Design review of a minibinder against an Anaerobranca PRD domain-containing protein

The surface covered by the binder was a mostly helical face of a PRD domain-containing protein from Anaerobranca. It offered phenylalanines and aliphatic side chains at either end, with histidines, a threonine and an asparagine between them.

Target sequence, possibly one domain of the protein: MWLQEMEEKFLPLVSTKDKEQKDYLISLLKKVDESLAAKGFKGLTFFHSVTLYNHLANLCTRGILEELDEGVFGDLSKKYPQAYEIAESILSLMEEKFPGVNQKGERQHLTILLSDLTKVKN

Starting binder, 65 residues forming two helices joined by a loop: SKAEILLEIAQNFLGDAKDIYEVYEAKKADSDAGVTEEEAKQAKRIIDNLVDAADIAIKEMLKHQ

The predicted pose of the binder on its target:
């Protein structure tokens, strides 16, 4: 499975050193993969997984981005409705451990990261 | 300031792009793993989208200088 390859060979290239954080993020990615399957998508690919892992690991370290005015990226919920929904669900799952993380700036960032996913379903 | 926020956003997009590019190069160079044509296309699309988002943020930042 590509998650095992990512974890064994390529996670040392990304900025996670805490075993607890690594275990949390891997568990989160498995839940995202299951949620995608339930919605009729293919699961996470290798590059989606490592991109998400890397970004979320950095988010855990740097903290939550400040909100941006709406106009800069347009309305991402209309442009990438499926990626936006998935981004929302990821951040909602994370909110238990990281209160306040599910906010507009973080949703926009994840939506852009996942924008390619919606094209695979169509 | 709004310009500083936009710069931070652009830096985060570019940081993600750089990190993914490094993983792509490492996977491509790995004799056991390698990168398929479909994986290469996807990595490029993810990187392009992140760079495009950073470009948008930088252009908006320059309006506030």
């Amino acid at each position: 499975m590509w998650l095992q390859e990512m974890e064994e060979k390529f996670l040392p290239l990304v900025s996670t050193k805490d075993k607890e954080q690594k275990d949390y993020l891997i568990s989160l990615l498995k839940k995202v993969d299951e949620s995608l399957a339930a919605k009729g998508f293919k699961g996470l690919t290798f590059f989606h997984s490592v991109t998400l892992y890397n970004h979320l690991a950095n988010l855990c370290t740097r903290g939550i981005l400040e909100e941006l005015d709406e106009g800069v990226f347009g309305d991402l919920s209309k442009k990438y409705p499926q990626a936006y929904e998935i981004a929302e669900s990821i951040l909602s799952l994370m909110e238990e451990k990281f209160p306040g993380v599910n906010q507009k700036g973080e949703r926009q960032h994840l939506t852009i990261l996942l924008s390619d996913l919606t094209k695979v379903k169509n | 300031s709004k310009a500083e926020i936009l710069l931070e956003i652009a830096q985060n997009f570019l940081g993600d792009a750089k990190d993914i590019y490094e993983v792509y190069e490492a996977k491509k160079a790995d004799s056991d793993a390698g990168v398929t044509e479909e994986e290469a296309k996807q990595a490029k699309r993810i990187i392009d989208n992140l760079v495009d988002a950073a470009d948008i943020a930088i252009k908006e930042m320059l309006k506030h200088q």

Nothing was measured in a lab: the structures were predicted, and each effect was judged by a computed score for the interface. All changes were made to the binder, and target residues are marked as such.

Trial 1. E22->K in helix 1 and N49->T in helix 2 increased predicted affinity over the start. E22 had only grazed target L13, whereas the lysine donated a hydrogen bond to its backbone. N49 had hydrogen-bonded to target S115, while the threonine just brushed target I112 and S115. The new backbone bond may explain the gain, but neither change was tested alone. Both were carried forward.

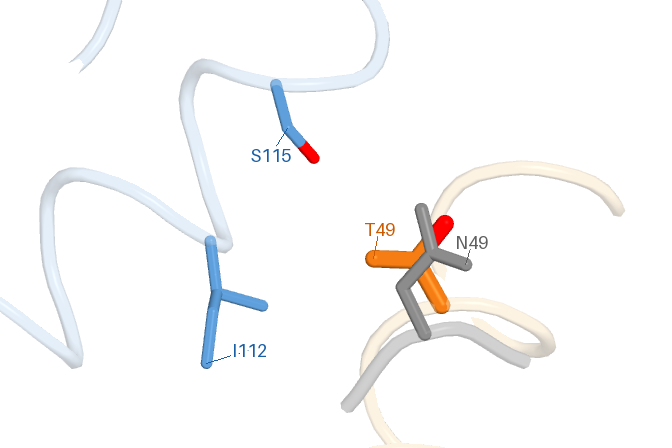
N49->T beside target I112 and S115, with the old side chain gray, the new one orange and target residues blue. Throughout, dashed lines are the polar contacts of just the one model drawn; the text follows the consensus of the predictions, so the two can differ.

Trial 2. F13->Y in helix 1 with E39->I in helix 2 was strongly disfavored by the calculation, and both were dropped. F13 had rested against target F73, H109 and I112. The tyrosine hydrogen-bonded to target H109 but left target F73, as did binder I9. Position 39 stayed on target F47. A hydroxyl may be costly in the largely nonpolar site around position 13, although removing the charge at 39 could also be responsible.

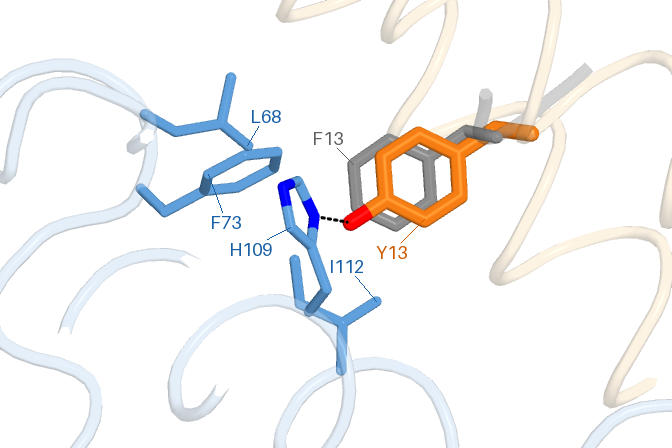
F13->Y among target L68, F73, H109 and I112.

Trial 3. I20->T in helix 1 was superior by the score and was kept. The isoleucine had lain against target V50 and T51, and the threonine instead formed a hydrogen bond to target T51. Binder D19 lost its hydrogen bond to target N54, while D16 regained packing on target H55. This single change suggests that the polar middle of the face suits a small hydrogen-bonding group better than a larger hydrocarbon.

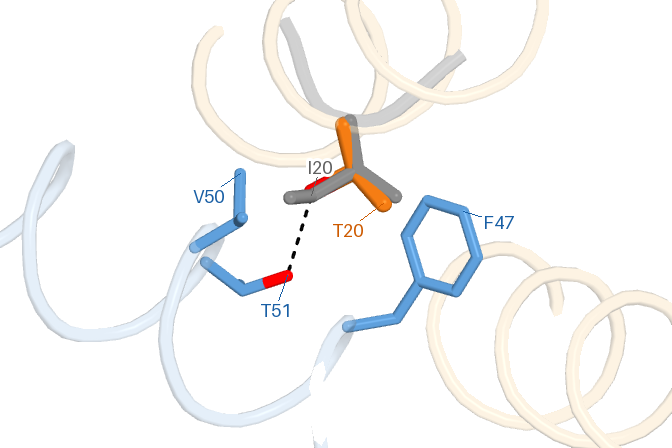
I20->T with target F47, V50 and T51.

Trial 4. With L6->V, T20->I and L50->Y, predicted affinity decreased sharply, and none was retained. L6 had packed against target L68 and V72, but the shorter valine hardly reached the former. Position 20 gave up its hydrogen bond to target T51. In helix 2, Y50 kept the leucine's contact with target L113 and extended to target T51. Undoing the previous gain probably contributed, but the share of each change is unknown.

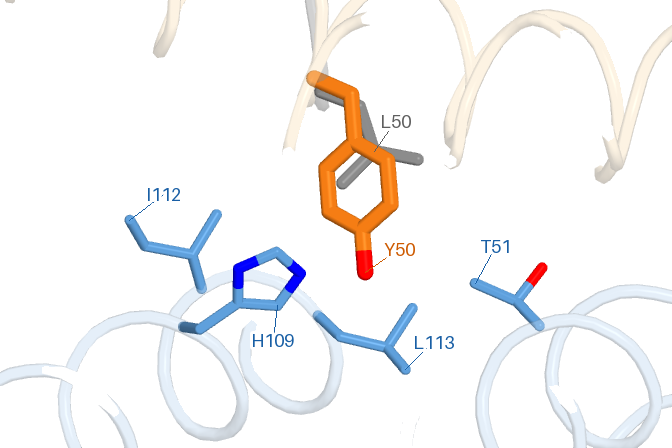
L50->Y near target T51, H109, I112 and L113.

Trial 5. A26->Y, D32->E and I46->L scored level with the best design so far and were not adopted. Position 26 in helix 1 shifted from target F10 to L13, and loop position 32 lost a faint contact with target K9. In helix 2, L46 held target H48 and T51, as the isoleucine had, but let go of target F47. Binder T20 picked up that ring, perhaps compensating.

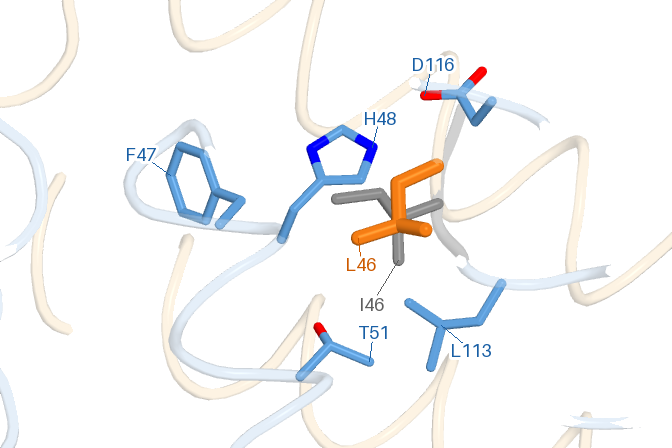
I46->L with target F47, H48, T51, L113 and D116.

Trial 6. I5->N and K27->Y, both in helix 1, left predicted affinity about the same and were set aside. The asparagine only skimmed target E66 through D69, where I5 had packed on target E66 and L68. K27 had paired with target E5 and lain on target F10, F46 and F47. Of these the tyrosine kept only F46, adding packing and a backbone hydrogen bond to target K9. The gains and losses may have cancelled.

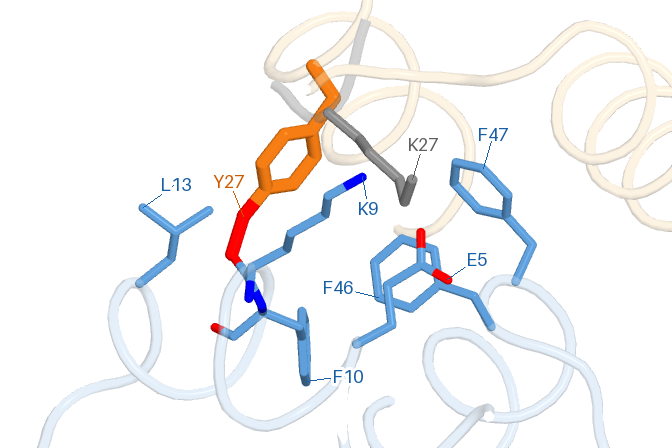
K27->Y amid target E5, K9, F10, L13, F46 and F47.

Trial 7. The calculation favored D16->E, Q42->D and I58->Y, and all three entered the best design so far. In helix 1, E16 preserved the aspartate's hydrogen bonds to target H55 and H109 and added packing on the latter. In helix 2, D42 lost the glutamine's hydrogen bond to target T45 but lay against both target T45 and H48. Position 58 had no lasting target contact before or after. The longer acid may bridge the two histidines more comfortably, though its effect was not isolated.

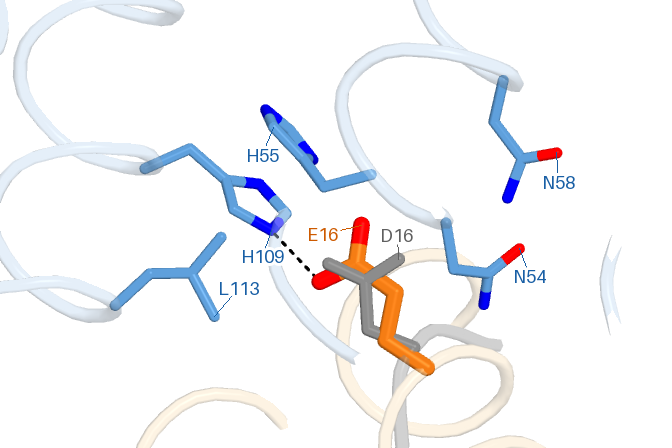
D16->E with target N54, H55, N58, H109 and L113.

Trial 8. F13->L made no clear difference to the score, so F13 stayed. The leucine retained contact with target H109 but not with target F73 or I112. An aromatic ring therefore seems dispensable here, and losing this position's contact with target F73 is unlikely by itself to explain trial 2.

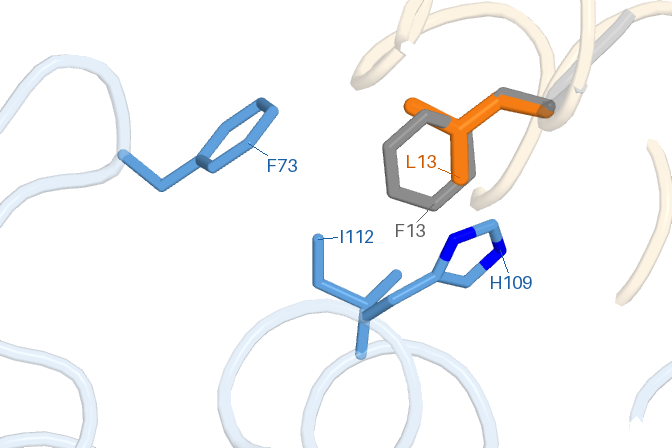
F13->L beside target F73, H109 and I112.

Trial 9. N12->F in helix 1 was neutral in the calculation and was not kept. N12 had lightly touched target R62, L65 and H109, while the ring settled against target H55, N58 and R62. Binder E16 lost its hydrogen bond to target H109, so the added packing may have been offset by disturbing a neighbour.

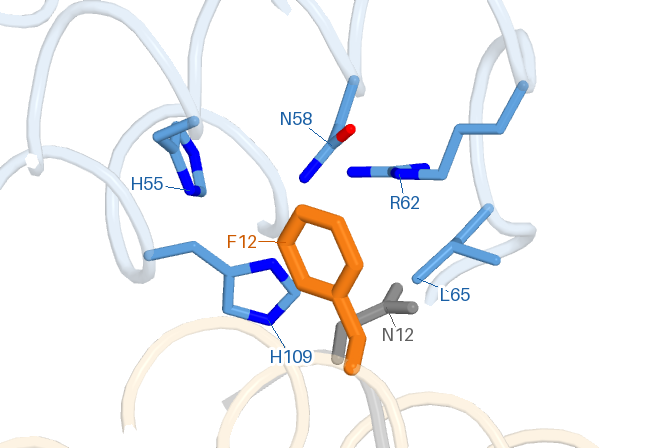
N12->F near target H55, N58, R62, L65 and H109.

Trial 10. After A33->S in the loop, predicted affinity was essentially unchanged, and the alanine remained. Both residues sat on target F10, and the serine added a hydrogen bond to target E5. Such a bond at the rim may be worth little more than the bonds to water it replaces.

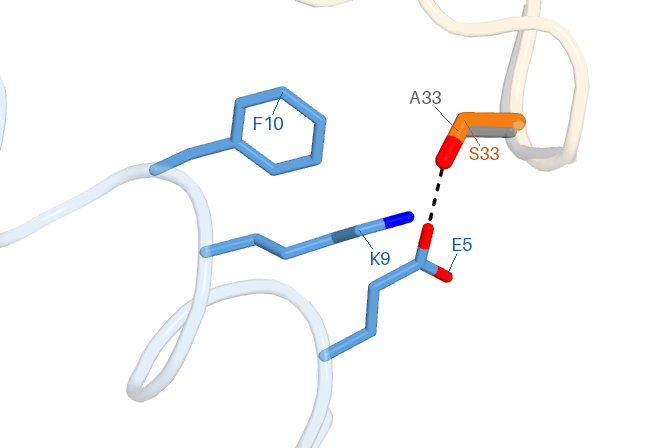
A33->S with target E5, K9 and F10.

Trial 11. N12->D, V23->I and Y24->D, all in helix 1, were inferior by the score and were discarded. D12 replaced glancing contacts with a salt bridge to target R62, and I23 added target F46 to the valine's contacts with target F10 and V50. Position 24 still met target F47, but with a carboxylate in place of a ring. That poor partner for a phenylalanine is one plausible cause, and binder D19 losing hold of target N54 is another.

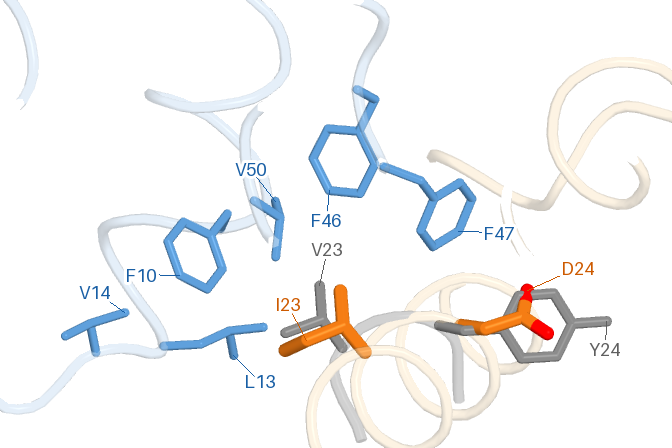
V23->I and Y24->D among target F10, L13, V14, F46, F47 and V50.

Trial 12. K2->Y and E60->R, near the binder's two ends, roughly tied with the best design so far and went no further. Position 2 exchanged a salt bridge with target E70 for packing on target L68. E60 had rested on target V72, close to the like charge of target E70, whereas the arginine hydrogen-bonded to the backbone of target G71. Relief of repulsion may have balanced the lost salt bridge.

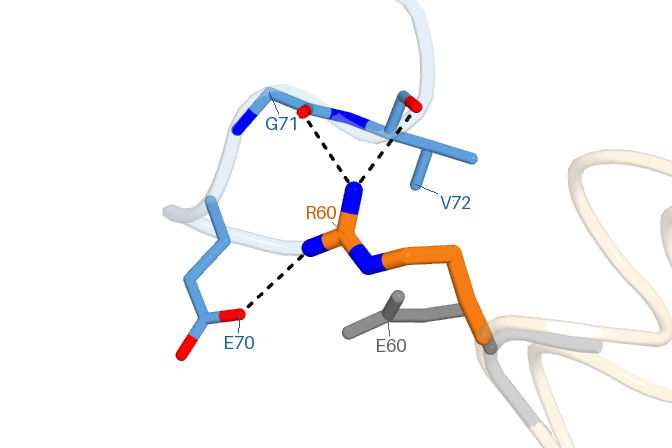
E60->R beside target E70, G71 and V72.

Trial 13. N12->S with A57->V held predicted affinity steady, and neither was carried on. Both positions went from marginal contact to packing, the serine on target L65 and the helix 2 valine on target L68 and F73. Meanwhile binder L6 came off target L68 and binder A53 off target I112, suggesting that packing was mostly redistributed.

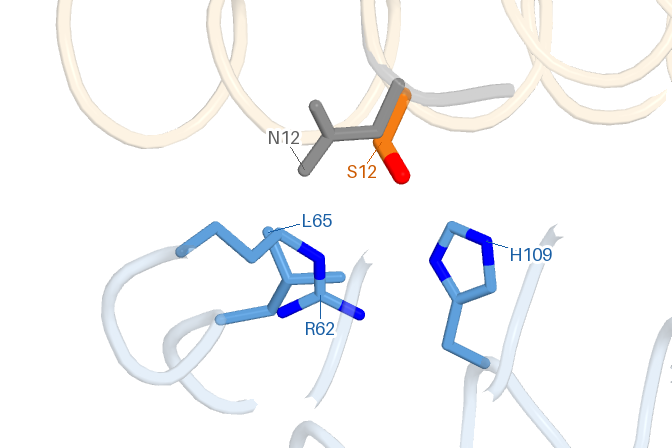
N12->S with target R62, L65 and H109.

Trial 14. The calculation was indifferent to Y24->F, and the tyrosine was retained. Either ring lay against target F47, which implies that the hydroxyl contributed little.

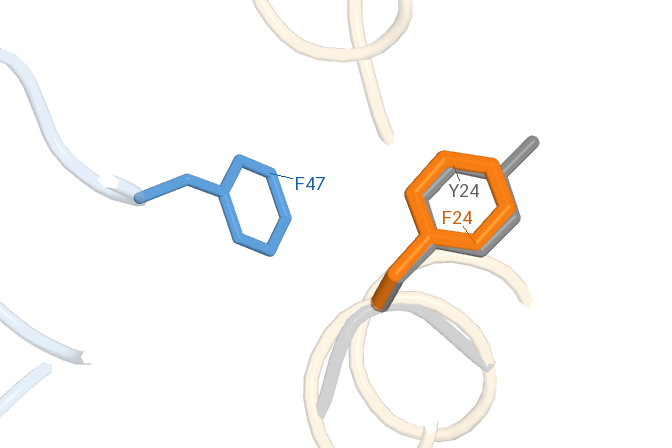
Y24->F beside target F47.

Trial 15. I5->R, Y24->L and K27->W decreased predicted affinity and were rejected. Position 5 turned its packing on target E66 into a salt bridge, and L24 remained on target F47. The tryptophan abandoned the lysine's contacts with target F10, F46 and F47 for target K9 and L13, hydrogen-bonding to the backbone of the former. Tyrosine had made a similar move in trial 6 without a net cost, so that shift alone is a weak explanation. The greater bulk, the missing ring at 24 or the arginine could each matter.

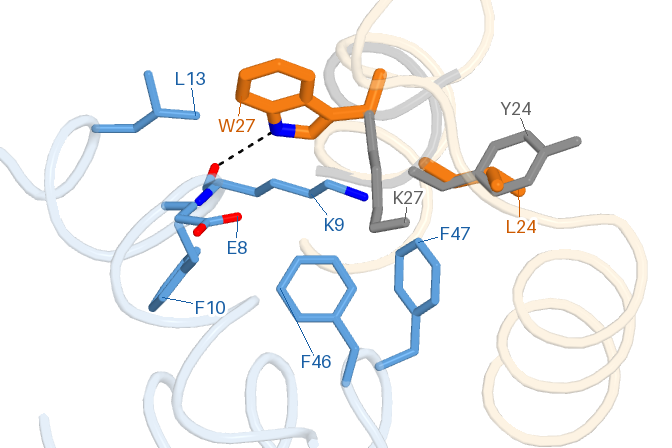
K27->W and Y24->L near target E8, K9, F10, L13, F46 and F47.

Trial 16. A26->G, E39->L and H64->R were disfavored relative to the best design so far, which stood. The glycine lost the alanine's slight contacts with target F10 and L13. L39 kept target F47 and added target F46, and R64 formed a salt bridge with target D69 where the histidine had grazed target E70. However, binder I5, L6 and E8 lost packing on target E66, L68 and L65, respectively, with I5 moving to target L68. Glycine may have loosened helix 1, or E39 may matter in a way its contacts do not show.

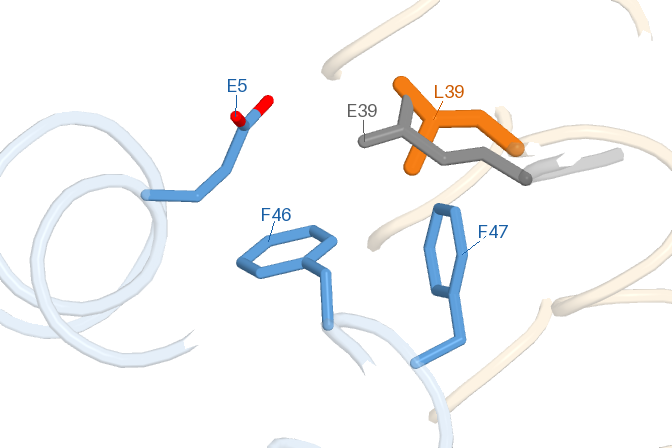
E39->L with target E5, F46 and F47.

The best design overall came from trial 7 and carried D16->E, I20->T, E22->K, Q42->D, N49->T and I58->Y. It was far superior to the start by the score, and its interface was predicted with confidence.

Final sequence: SKAEILLEIAQNFLGEAKDTYKVYEAKKADSDAGVTEEEAKDAKRIIDTLVDAADIAYKEMLKHQ

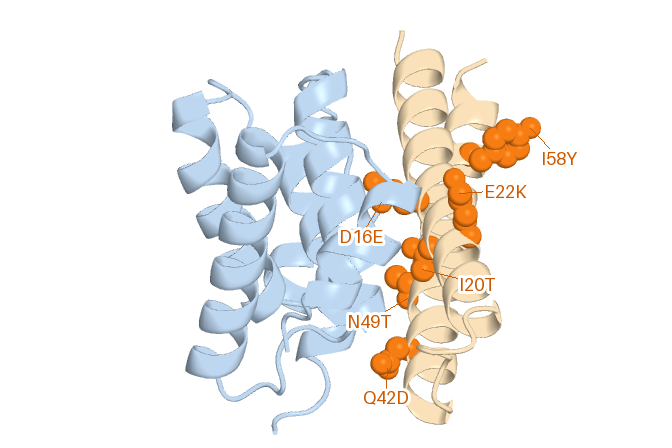
The final complex, with the target pale blue, the binder pale orange and side chains that differ from the start as orange spheres.

For this target, the predictions favor a polar centre flanked by nonpolar packing. The clearest preference is for threonine at binder position 20, hydrogen-bonded to target T51. Glutamate at 16, bridging target H55 and H109, and lysine at 22, reaching the backbone of target L13, were favored only alongside other changes. On one flank, binder V23, Y24, K27 and I46 covered the patch around target F10, F46 and F47, with tyrosine or phenylalanine serving equally at 24. On the other, nonpolar binder residues 6, 9, 13, 50, 53 and 56 covered target L68, V72, F73, I112 and L113, and leucine was tolerated at 13.

Extra hydrogen bonds and salt bridges at the rim were no reliable route to higher predicted affinity. The calculations argue for caution with tyrosine at 13 or 50, valine at 6, a non-aromatic residue at 24, glycine at 26, tryptophan at 27 and aliphatic replacements for E39, although each was disfavored only in combination with other changes.